The surface this binder covers is a mixed one. Down its middle runs a greasy strip of helix, with F69, L72, G73, V74 and V80 interrupted by the more polar K76 and N77. At one side sit two acidic loop residues, E30 and E31, with E70 nearby. At the other edges, positive charge gathers at R84, R89 and R110, with E81 and E111 close by. The target is bacterial 2-amino-4-hydroxy-6-hydroxymethyldihydropteridine pyrophosphokinase, an enzyme of folate synthesis. The binder is a 73-residue minibinder that meets it mostly through its second and third helices.

Every structure and every outcome here comes from computation; nothing has been tested at the bench.

Target: MPQRVLISIGSNLTRRIRRCKDAIEKLGEEEGIEVVRCSSFYETSPWGRKGQPDFINAAAQLETELAPFELLGVLKNIEVELGREEGERWGPRVIDLDIILWEDKIIDNRELKIPHPQMHRRKFVLIPLCEIAPEWVHPVMGKTVKELLKECDDTEEVRKVSGHDT
Starting binder: QEREYTPEEEARARELGREDVAAARRIAREVPDPREQRRLQKRAQRAAWRLLRALGLGDLLPLFFDAYVEARR

A model of the two together, with the target as the first chain:
């Protein structure tokens, strides 16, 4: 039976929205993964970084038959593939893909932590998640995504992007 | 929790990444249909990740991918 998974998507280089869309497309091409819904794209100011452009963030809900470590590998492979498409042998990562929540699972080992240990502290994660899954309960904290967003102290500004940034 | 890995353990993770590229190239030579080729390559890669984890080296997945990228060049 496929399981529901929430992921976070981020990009900080030029054509950031296109790169997020490319990642979503590559996920949908994977055997055993269905992309069920995606959030709008959001722009966040660089936290504590000088000279960095704003980040684009989004969230997606997947359904998958993969084990959690297998999905981690898929996400890392997509990050590698999109980095290669920019013509870099080894360049800065063009996209970050993170597993945030997986049904009500709690996984805490060296290679993988679910729920993501920082998700509740980051508006750039919570705001896109709240758009697509506001009632999803964090299995450790016992609060919905909506409640976590309300309580989040993060001072970072996160704004929904109007739809044509390429 | 942190764990230090021996040079041999790190080398094993990297070798699995290189072996995955070799497998992908073998599949490319042997399987003419591009959709089936990609499907088999992805399945082989997932099997390699499962092996990495079974060896207790799952958090060395970044080293796997470092070697994978280097070998593809």
């Amino acid at each position: 039976m496929p399981q529901r998974v929430l992921i976070s998507i981020g990009s900080n280089l030029t054509r950031r929205i296109r790169r997020c869309k490319d990642a979503i497309e590559k996920l949908g091409e994977e055997e055993g993964i269905e992309v069920v819904r995606c959030s709008s794209f959001y722009e966040t100011s660089p936290w504590g970084r000088k000279g960095q452009p704003d980040f684009i963030n989004a969230a997606a809900q997947l359904e998958t038959e993969l084990a959690p470590f297998e999905l981690l590998g898929v996400l890392k492979n997509i990050e590698v593939e999109l980095g290669r498409e920019e013509g870099e042998r080894w360049g800065p990562r063009v996209i970050d893909l993170d597993i945030i929540l997986w049904e009500d699972k709690i996984i805490d080992n060296r290679e993988l932590k679910i729920p993501h240990p920082q998700m509740h502290r980051r508006k750039f994660v919570l705001i896109p998640l709240c758009e697509i899954a506001p009632e999803w309960v964090h299995p450790v904290m016992g609060k919905t995504v909506k409640e976590l967003l309300k309580e989040c102290d993060d001072t970072e500004e996160v704004r929904k992007v109007s739809g044509h940034d390429t | 929790q942190e764990r230090e890995y021996t040079p041999e353990e790190e080398a094993r993770a990297r070798e699995l990444g290189r072996e995955d590229v070799a497998a992908a190239r073998r599949i490319a030579r042997e399987v003419p249909d591009p959709r089936e080729q990609r499907r088999l390559q992805k399945r082989a890669q997932r099997a390699a990740w499962r092996l990495l984890r079974a060896l207790g080296l799952g958090d060395l997945l970044p080293l796997f991918f470092d070697a994978y990228v280097e070998a593809r060049r």

Each mutant below is compared with the baseline, the best design so far, and a mutant that beats it becomes the new baseline. Try guessing each result from the chemistry before reading on.

The first mutant is L61D + V69R, both on the binder's third helix. L61 rests against the target's F69 and L72, while V69 sits against V80 and W90. Relative to the baseline, the pair seems to strongly disfavor complex formation with the target, so the baseline stays. The model finds no pose it trusts for either new residue. A likely reason is that both edits put charge where the target offers mainly greasy surface.

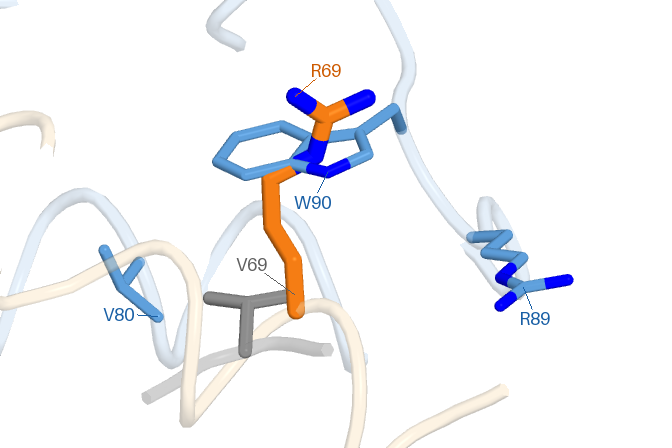
V69R laid onto the earlier design's pose, near the target's V80, R89 and W90, with the old side chain gray, the new one orange and the target's residues blue. Only one of the repeated predictions is pictured each time, with dashes for its possible hydrogen bonds; only those that persist from model to model count as bonds in the text.

Next comes K42R + R50W, on the second helix. K42 forms a salt bridge with the target's E30, and R50 forms one with E70. The prediction for this mutant is an improvement on the baseline, and both edits are carried forward. R42 keeps the salt bridge to E30. W50 gives up its charge pairing but hydrogen-bonds to E70 and gains contact with A67. The broad aromatic ring may suit this spot because it can use greasy and polar neighbors together, though the two edits were not separated.

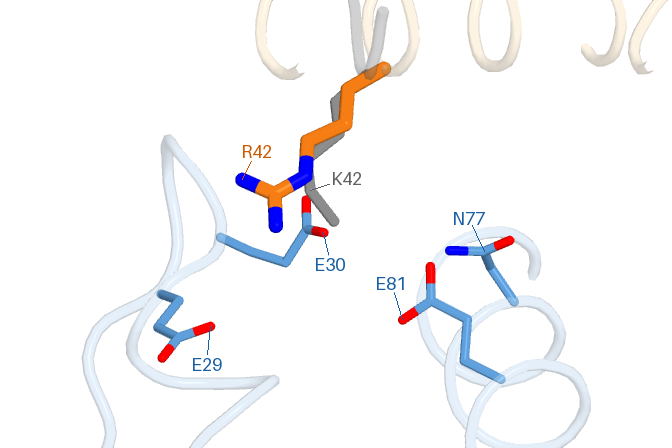
K42R, with the target's E29, E30, N77 and E81.

The third mutant is Q45N + D59R. Q45, on the second helix, hydrogen-bonds to the target's N77. D59, in the loop between the second and third helices, forms a salt bridge with R110 and also touches E111. Binding to the target under Q45N + D59R is predicted to be badly impaired, and the baseline stands. Neither new residue has a reliable modelled position. D59R probably hurts by setting positive charge against R110, but Q45N may contribute too.

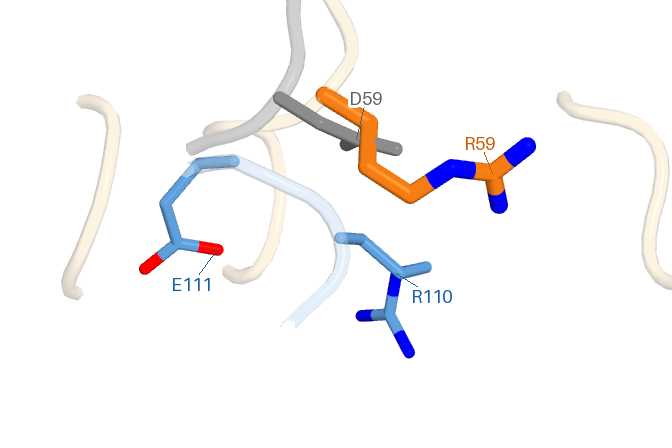
D59R laid onto the earlier design's pose, beside the target's R110 and E111.

Q45V + V69G changes the same glutamine, with its hydrogen bond to the target's N77, and the third-helix valine that rests on V80. Relative to the baseline, this mutant seems to strongly disfavor complex formation with the target, and it is dropped. The model commits to no placement for V45 or G69. Valine cannot replace the side-chain hydrogen bond and glycine has no side chain to cover V80, so either loss could matter.

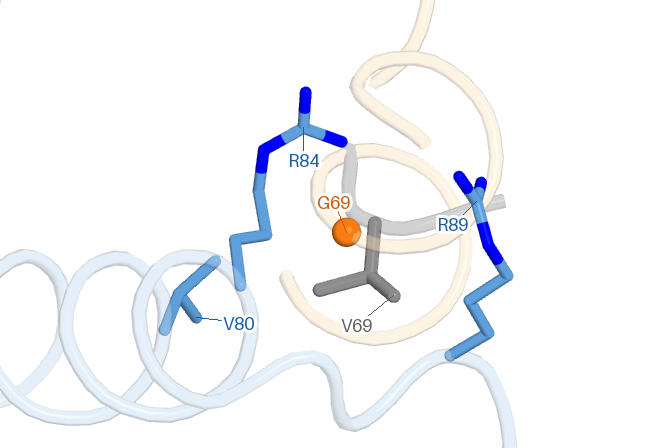
V69G, with the target's V80, R84 and R89.

F65V + R73Y follows. F65, on the third helix, lies against the target's K76, N77 and V80. R73, the binder's last residue, makes only slight contact with E88. The predicted result is a large regression from the baseline, which is kept. V65 still reaches the same three target residues, and Y73 now grazes R84. W49 and W50 even gain contacts, with E70 and F69 respectively. The contact list therefore doesn't explain the drop; valine's smaller, non-aromatic surface is one possible factor.

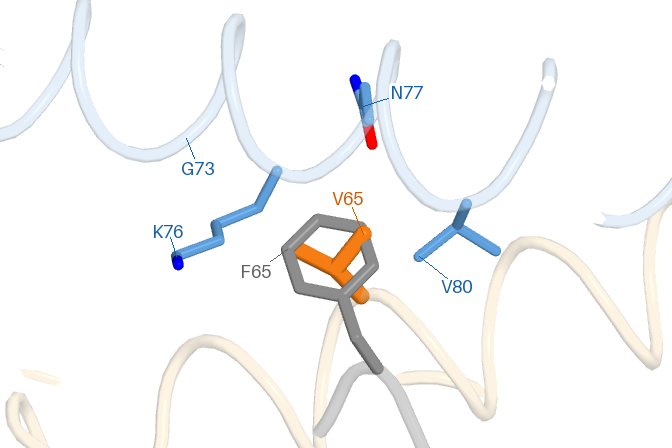
F65V, with the target's G73, K76, N77 and V80.

F65V returns in R3V + F65V. R3, in the binder's opening loop, touches the target's R110 despite their like charges, while F65 has the same contacts as before. Binding to the target under R3V + F65V is predicted to be impaired, though less drastically than in the previous mutant. The baseline stays. V3 still touches R110, V65 keeps its three neighbors, and R39 gains a salt bridge with E31. Removing a like-charge encounter doesn't rescue the mutant, and the smaller side chain at 65 is again a plausible, unproven cost.

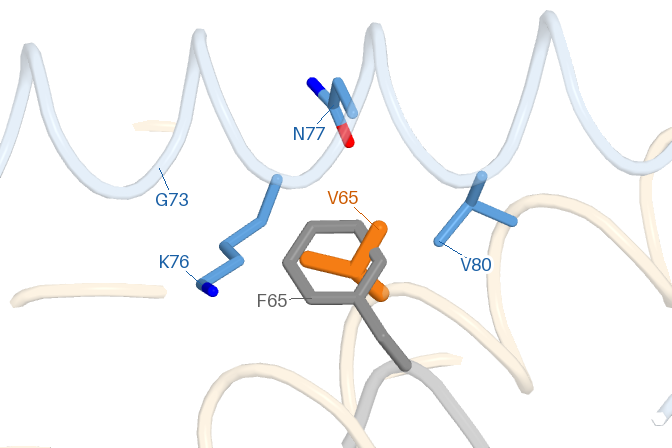
F65V in the R3V + F65V mutant, with the target's G73, K76, N77 and V80.

W49N + F65Y alters two aromatic positions. W49, on the second helix, covers the target's G73, V74 and N77; F65 covers K76, N77 and V80. Relative to the baseline, the pair seems to strongly disfavor complex formation with the target, and neither edit is kept. Both new residues lack a dependable pose. Asparagine is much smaller and more polar than tryptophan, so W49N is an obvious suspect, but the added hydroxyl of F65Y can't be cleared.

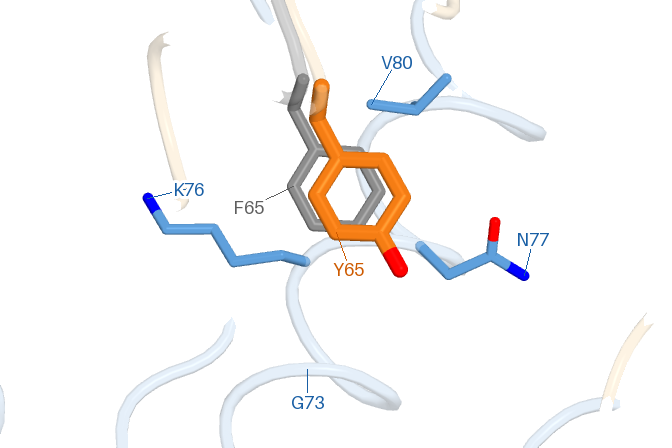
F65Y laid onto the earlier design's pose, with the target's G73, K76, N77 and V80.

R42A + Y68F removes the side chain that forms the salt bridge with the target's E30, and takes the hydroxyl off Y68, a third-helix residue lying against V80. The prediction is a large regression from the baseline, which remains in place. No trustworthy arrangement emerges for A42 or F68. Alanine can't answer the charge on E30, which likely hurts; the share owed to Y68F is unknown.

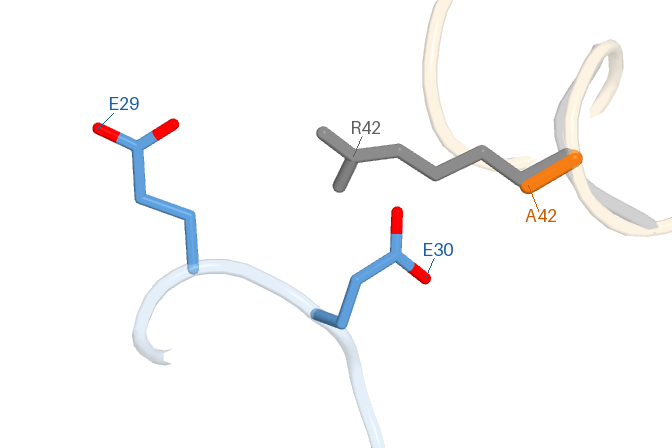
R42A laid onto the earlier design's pose, near the target's E29 and E30.

R46K + A67G pairs a contact residue with a bystander. R46, on the second helix, forms a salt bridge with the target's E30, uses its side chain to hydrogen-bond to the backbone of E31, and covers L66. A67, on the third helix, has no steady contact with the target. Binding to the target under R46K + A67G is predicted to be improved, and the mutant becomes the baseline. K46 has only light contact with E30, E31, L66 and E70. Meanwhile R39 reaches E31, R42 adds V74 and W49 adds E70. These gains by neighbors may offset what R46 gave up, but the contacts don't settle which edit helped.

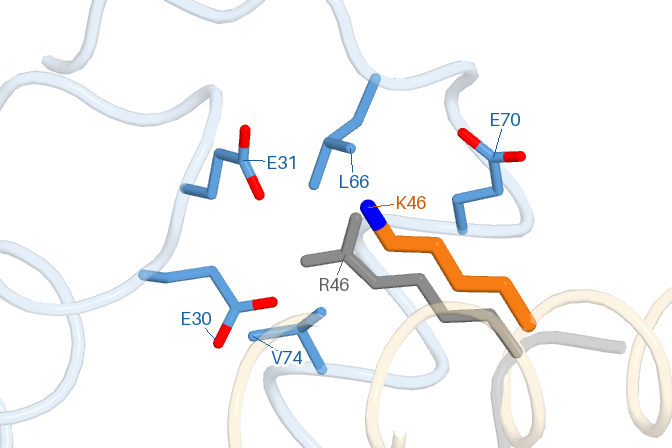
R46K, with the target's E30, E31, L66, E70 and V74.

Q1V + L61K is next. Q1, the binder's first residue, brushes the target's R110, while L61 sits against L72. Relative to the baseline, this mutant seems to strongly disfavor complex formation with the target, and the baseline holds. Neither V1 nor K61 gets a confident placement. Lysine's charge is a poor match for greasy L72, which makes L61K the likelier problem, though it was not tested alone.

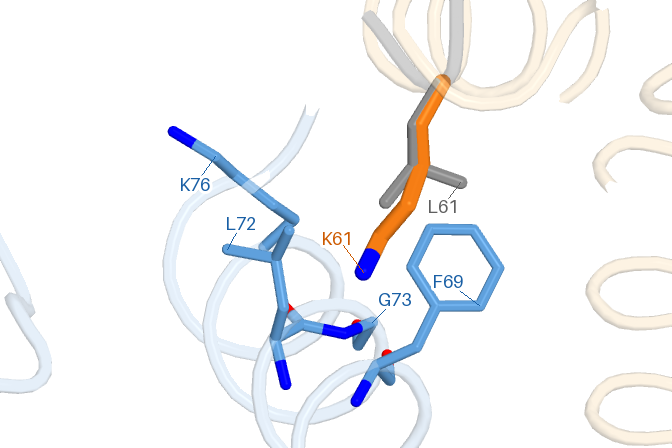
L61K laid onto the earlier design's pose, with the target's F69, L72, G73 and K76.

R42V + R72K touches two charged positions. R42 forms its salt bridge with the target's E30 and also contacts V74. R72, on the third helix, pairs with E81 while sitting near the like-charged R84. The predicted outcome is a large regression from the baseline, so both edits are discarded. The model offers no firm position for either replacement. Valine may suit V74 but leaves E30 without a charge partner; R72K keeps its positive charge, so its effect is harder to guess.

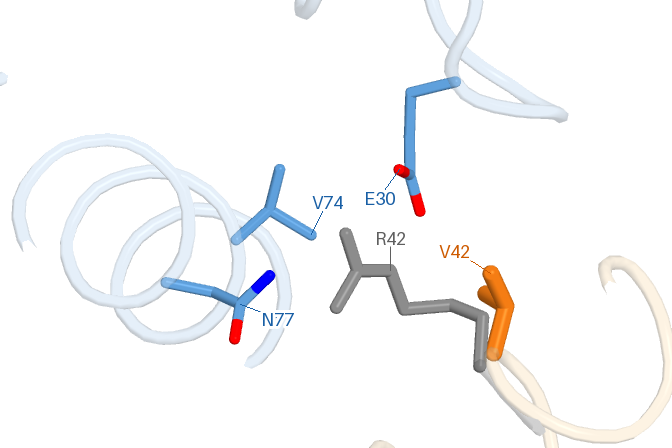
R42V laid onto the earlier design's pose, with the target's E30, V74 and N77.

In Y5M + F65Q, the opening-loop Y5 only grazes the target's R110, whereas F65 covers K76, N77 and V80. Binding to the target under Y5M + F65Q is predicted to be badly impaired, and the baseline is unchanged. No settled pose appears for M5 or Q65. Swapping an aromatic ring for a polar amide probably weakens the cover over V80, although Y5M came along with it.

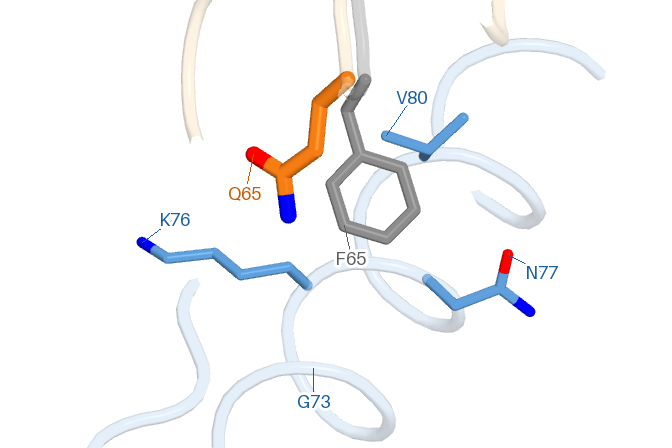
F65Q laid onto the earlier design's pose, with the target's G73, K76, N77 and V80.

R42Y + F65Q combines the same glutamine with a new residue at 42, where arginine meets the target's E30 and V74. F65 again starts against K76, N77 and V80. Relative to the baseline, the pair seems to strongly disfavor complex formation with the target, and it goes no further. Both replacements lack a believable pose. Tyrosine brings an aromatic ring but no positive charge for E30, so both positions may be losing something.

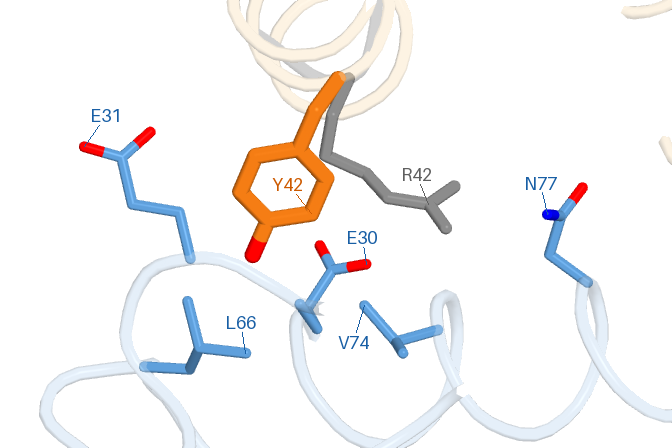
R42Y laid onto the earlier design's pose, with the target's E30, E31, L66, V74 and N77.

R42D + V69L reverses the charge facing the target's E30 and enlarges the greasy residue against V80. The prediction is a large regression from the baseline, which stays. Neither D42 nor L69 is placed with confidence. Aspartate next to E30 should repel, a likely cause; whether leucine would be tolerated at 69 by itself remains open.

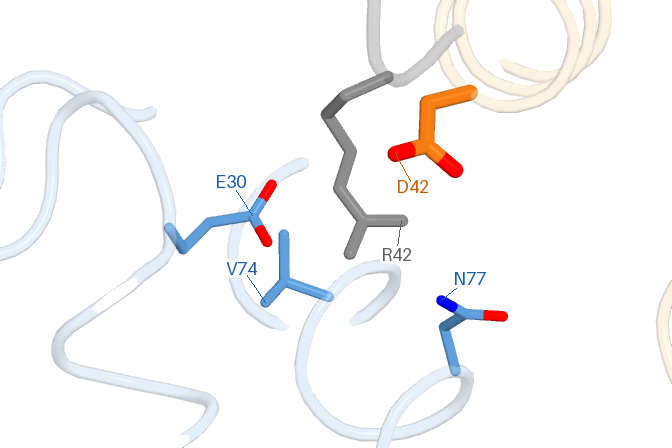
R42D, with the target's E30, V74 and N77.

K46R + W49F restores the earlier arginine at 46, where lysine has only light contacts, and trims W49, which covers the target's E70, G73 and V74. Binding to the target under K46R + W49F is predicted to be impaired, so the baseline keeps K46 and W49. R46 regains its salt bridge with E30, its hydrogen bond to the backbone of E31 and its contact with L66. F49 meets F69 and G73 but loses E70 and V74. The smaller ring may cover less, and the recovered salt bridge is evidently not enough to compensate.

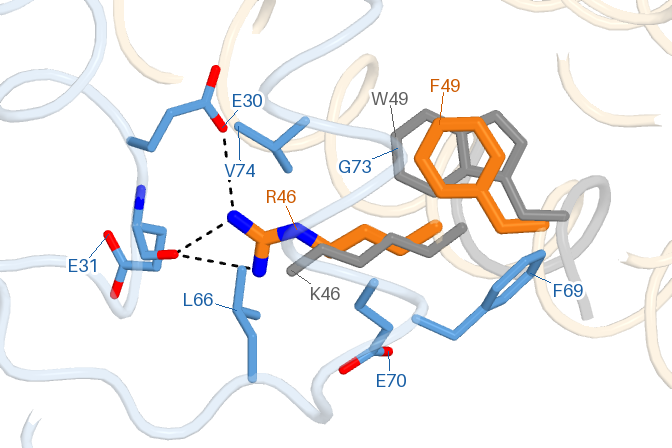
W49F and K46R, with the target's E30, E31, L66, F69, E70, G73 and V74.

R42K + W50Y makes two conservative-looking swaps. R42 contacts the target's E30 and V74; W50 covers A67, F69 and E70 and hydrogen-bonds to E70. Relative to the baseline, this mutant seems to strongly disfavor complex formation with the target, and it is rejected. K42 keeps the salt bridge but loses V74, while Y50 keeps the hydrogen bond but loses A67. R39 also lets go of E31. Reduced side-chain cover is a reasonable guess, though the size of the drop exceeds what these contacts explain.

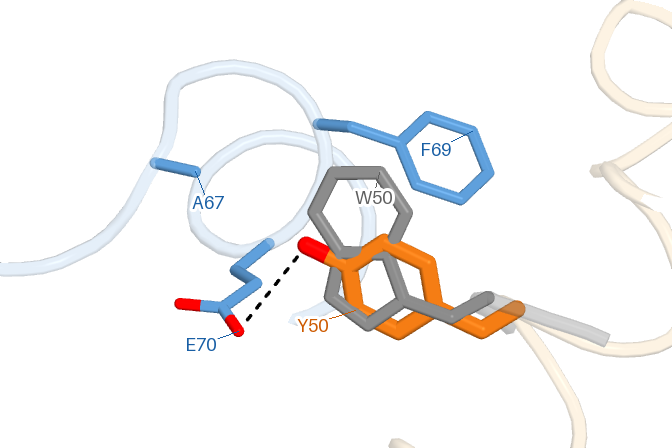
W50Y, with the target's A67, F69 and E70.

D59R + Y68F revisits two positions. D59 forms its salt bridge with the target's R110 and touches E111, while Y68 lies against V80 and hydrogen-bonds to E81. The predicted result is a large regression from the baseline, which survives. Neither new residue finds a secure pose. Arginine facing R110 likely repels, and phenylalanine can't make the side-chain hydrogen bond to E81, so the blame may be shared.

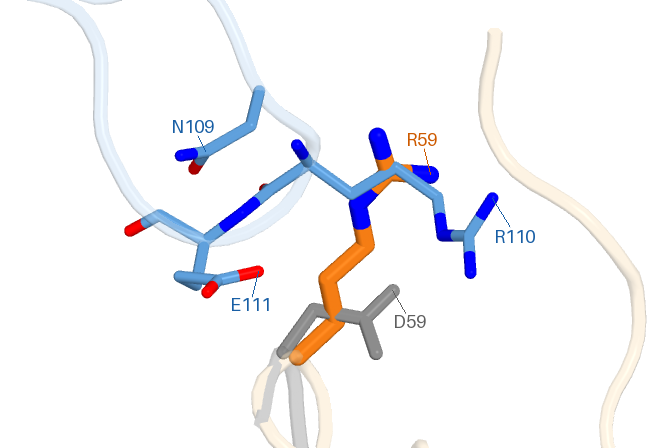
D59R laid onto the earlier design's pose, with the target's N109, R110 and E111.

The best design is therefore the starting binder with K42R + R50W + R46K + A67G, and it is predicted to bind far better than the start.

Final binder: QEREYTPEEEARARELGREDVAAARRIAREVPDPREQRRLQRRAQKAAWWLLRALGLGDLLPLFFDGYVEARR

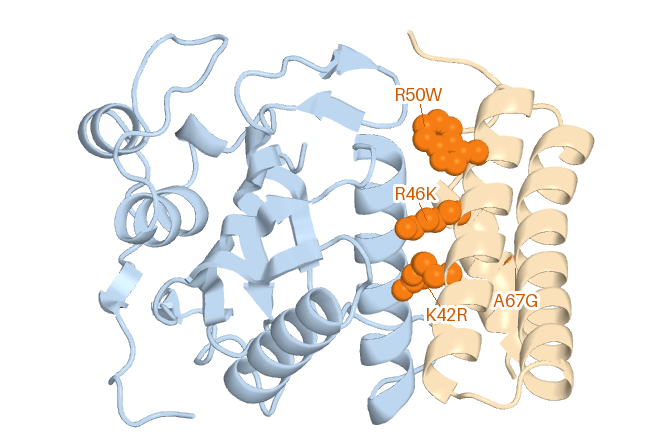
The whole final complex, with the target pale blue, the binder pale orange and the side chains that differ from the start shown as orange spheres.

What does this target want from a binder? The predictions favor a greasy, aromatic center with matched charges around it. At 49 and 50, tryptophan looks best over the target's F69, E70, G73 and V74; smaller replacements came with losses, though always alongside another edit. Position 65 favors phenylalanine, since valine, tyrosine and glutamine all appeared in weaker mutants. Positions 61 and 69 seem to want greasy side chains against L72 and V80. Charge at either is best avoided, and the leucine tried at 69 was never tested apart from R42D.

Around that center, position 42 favors a positive charge facing E30, with arginine the safest choice, and position 59 favors a negative one facing R110. Keeping Q45 near N77 and Y68 near V80 and E81 is also sensible, if less certain. Position 46 carries a caution: a salt bridge that looks valuable on paper may be expendable, because lysine with fewer contacts belongs to the best predicted design. Above all, avoid like charges facing E30 or R110, and avoid shrinking the aromatic residues that cover the helix.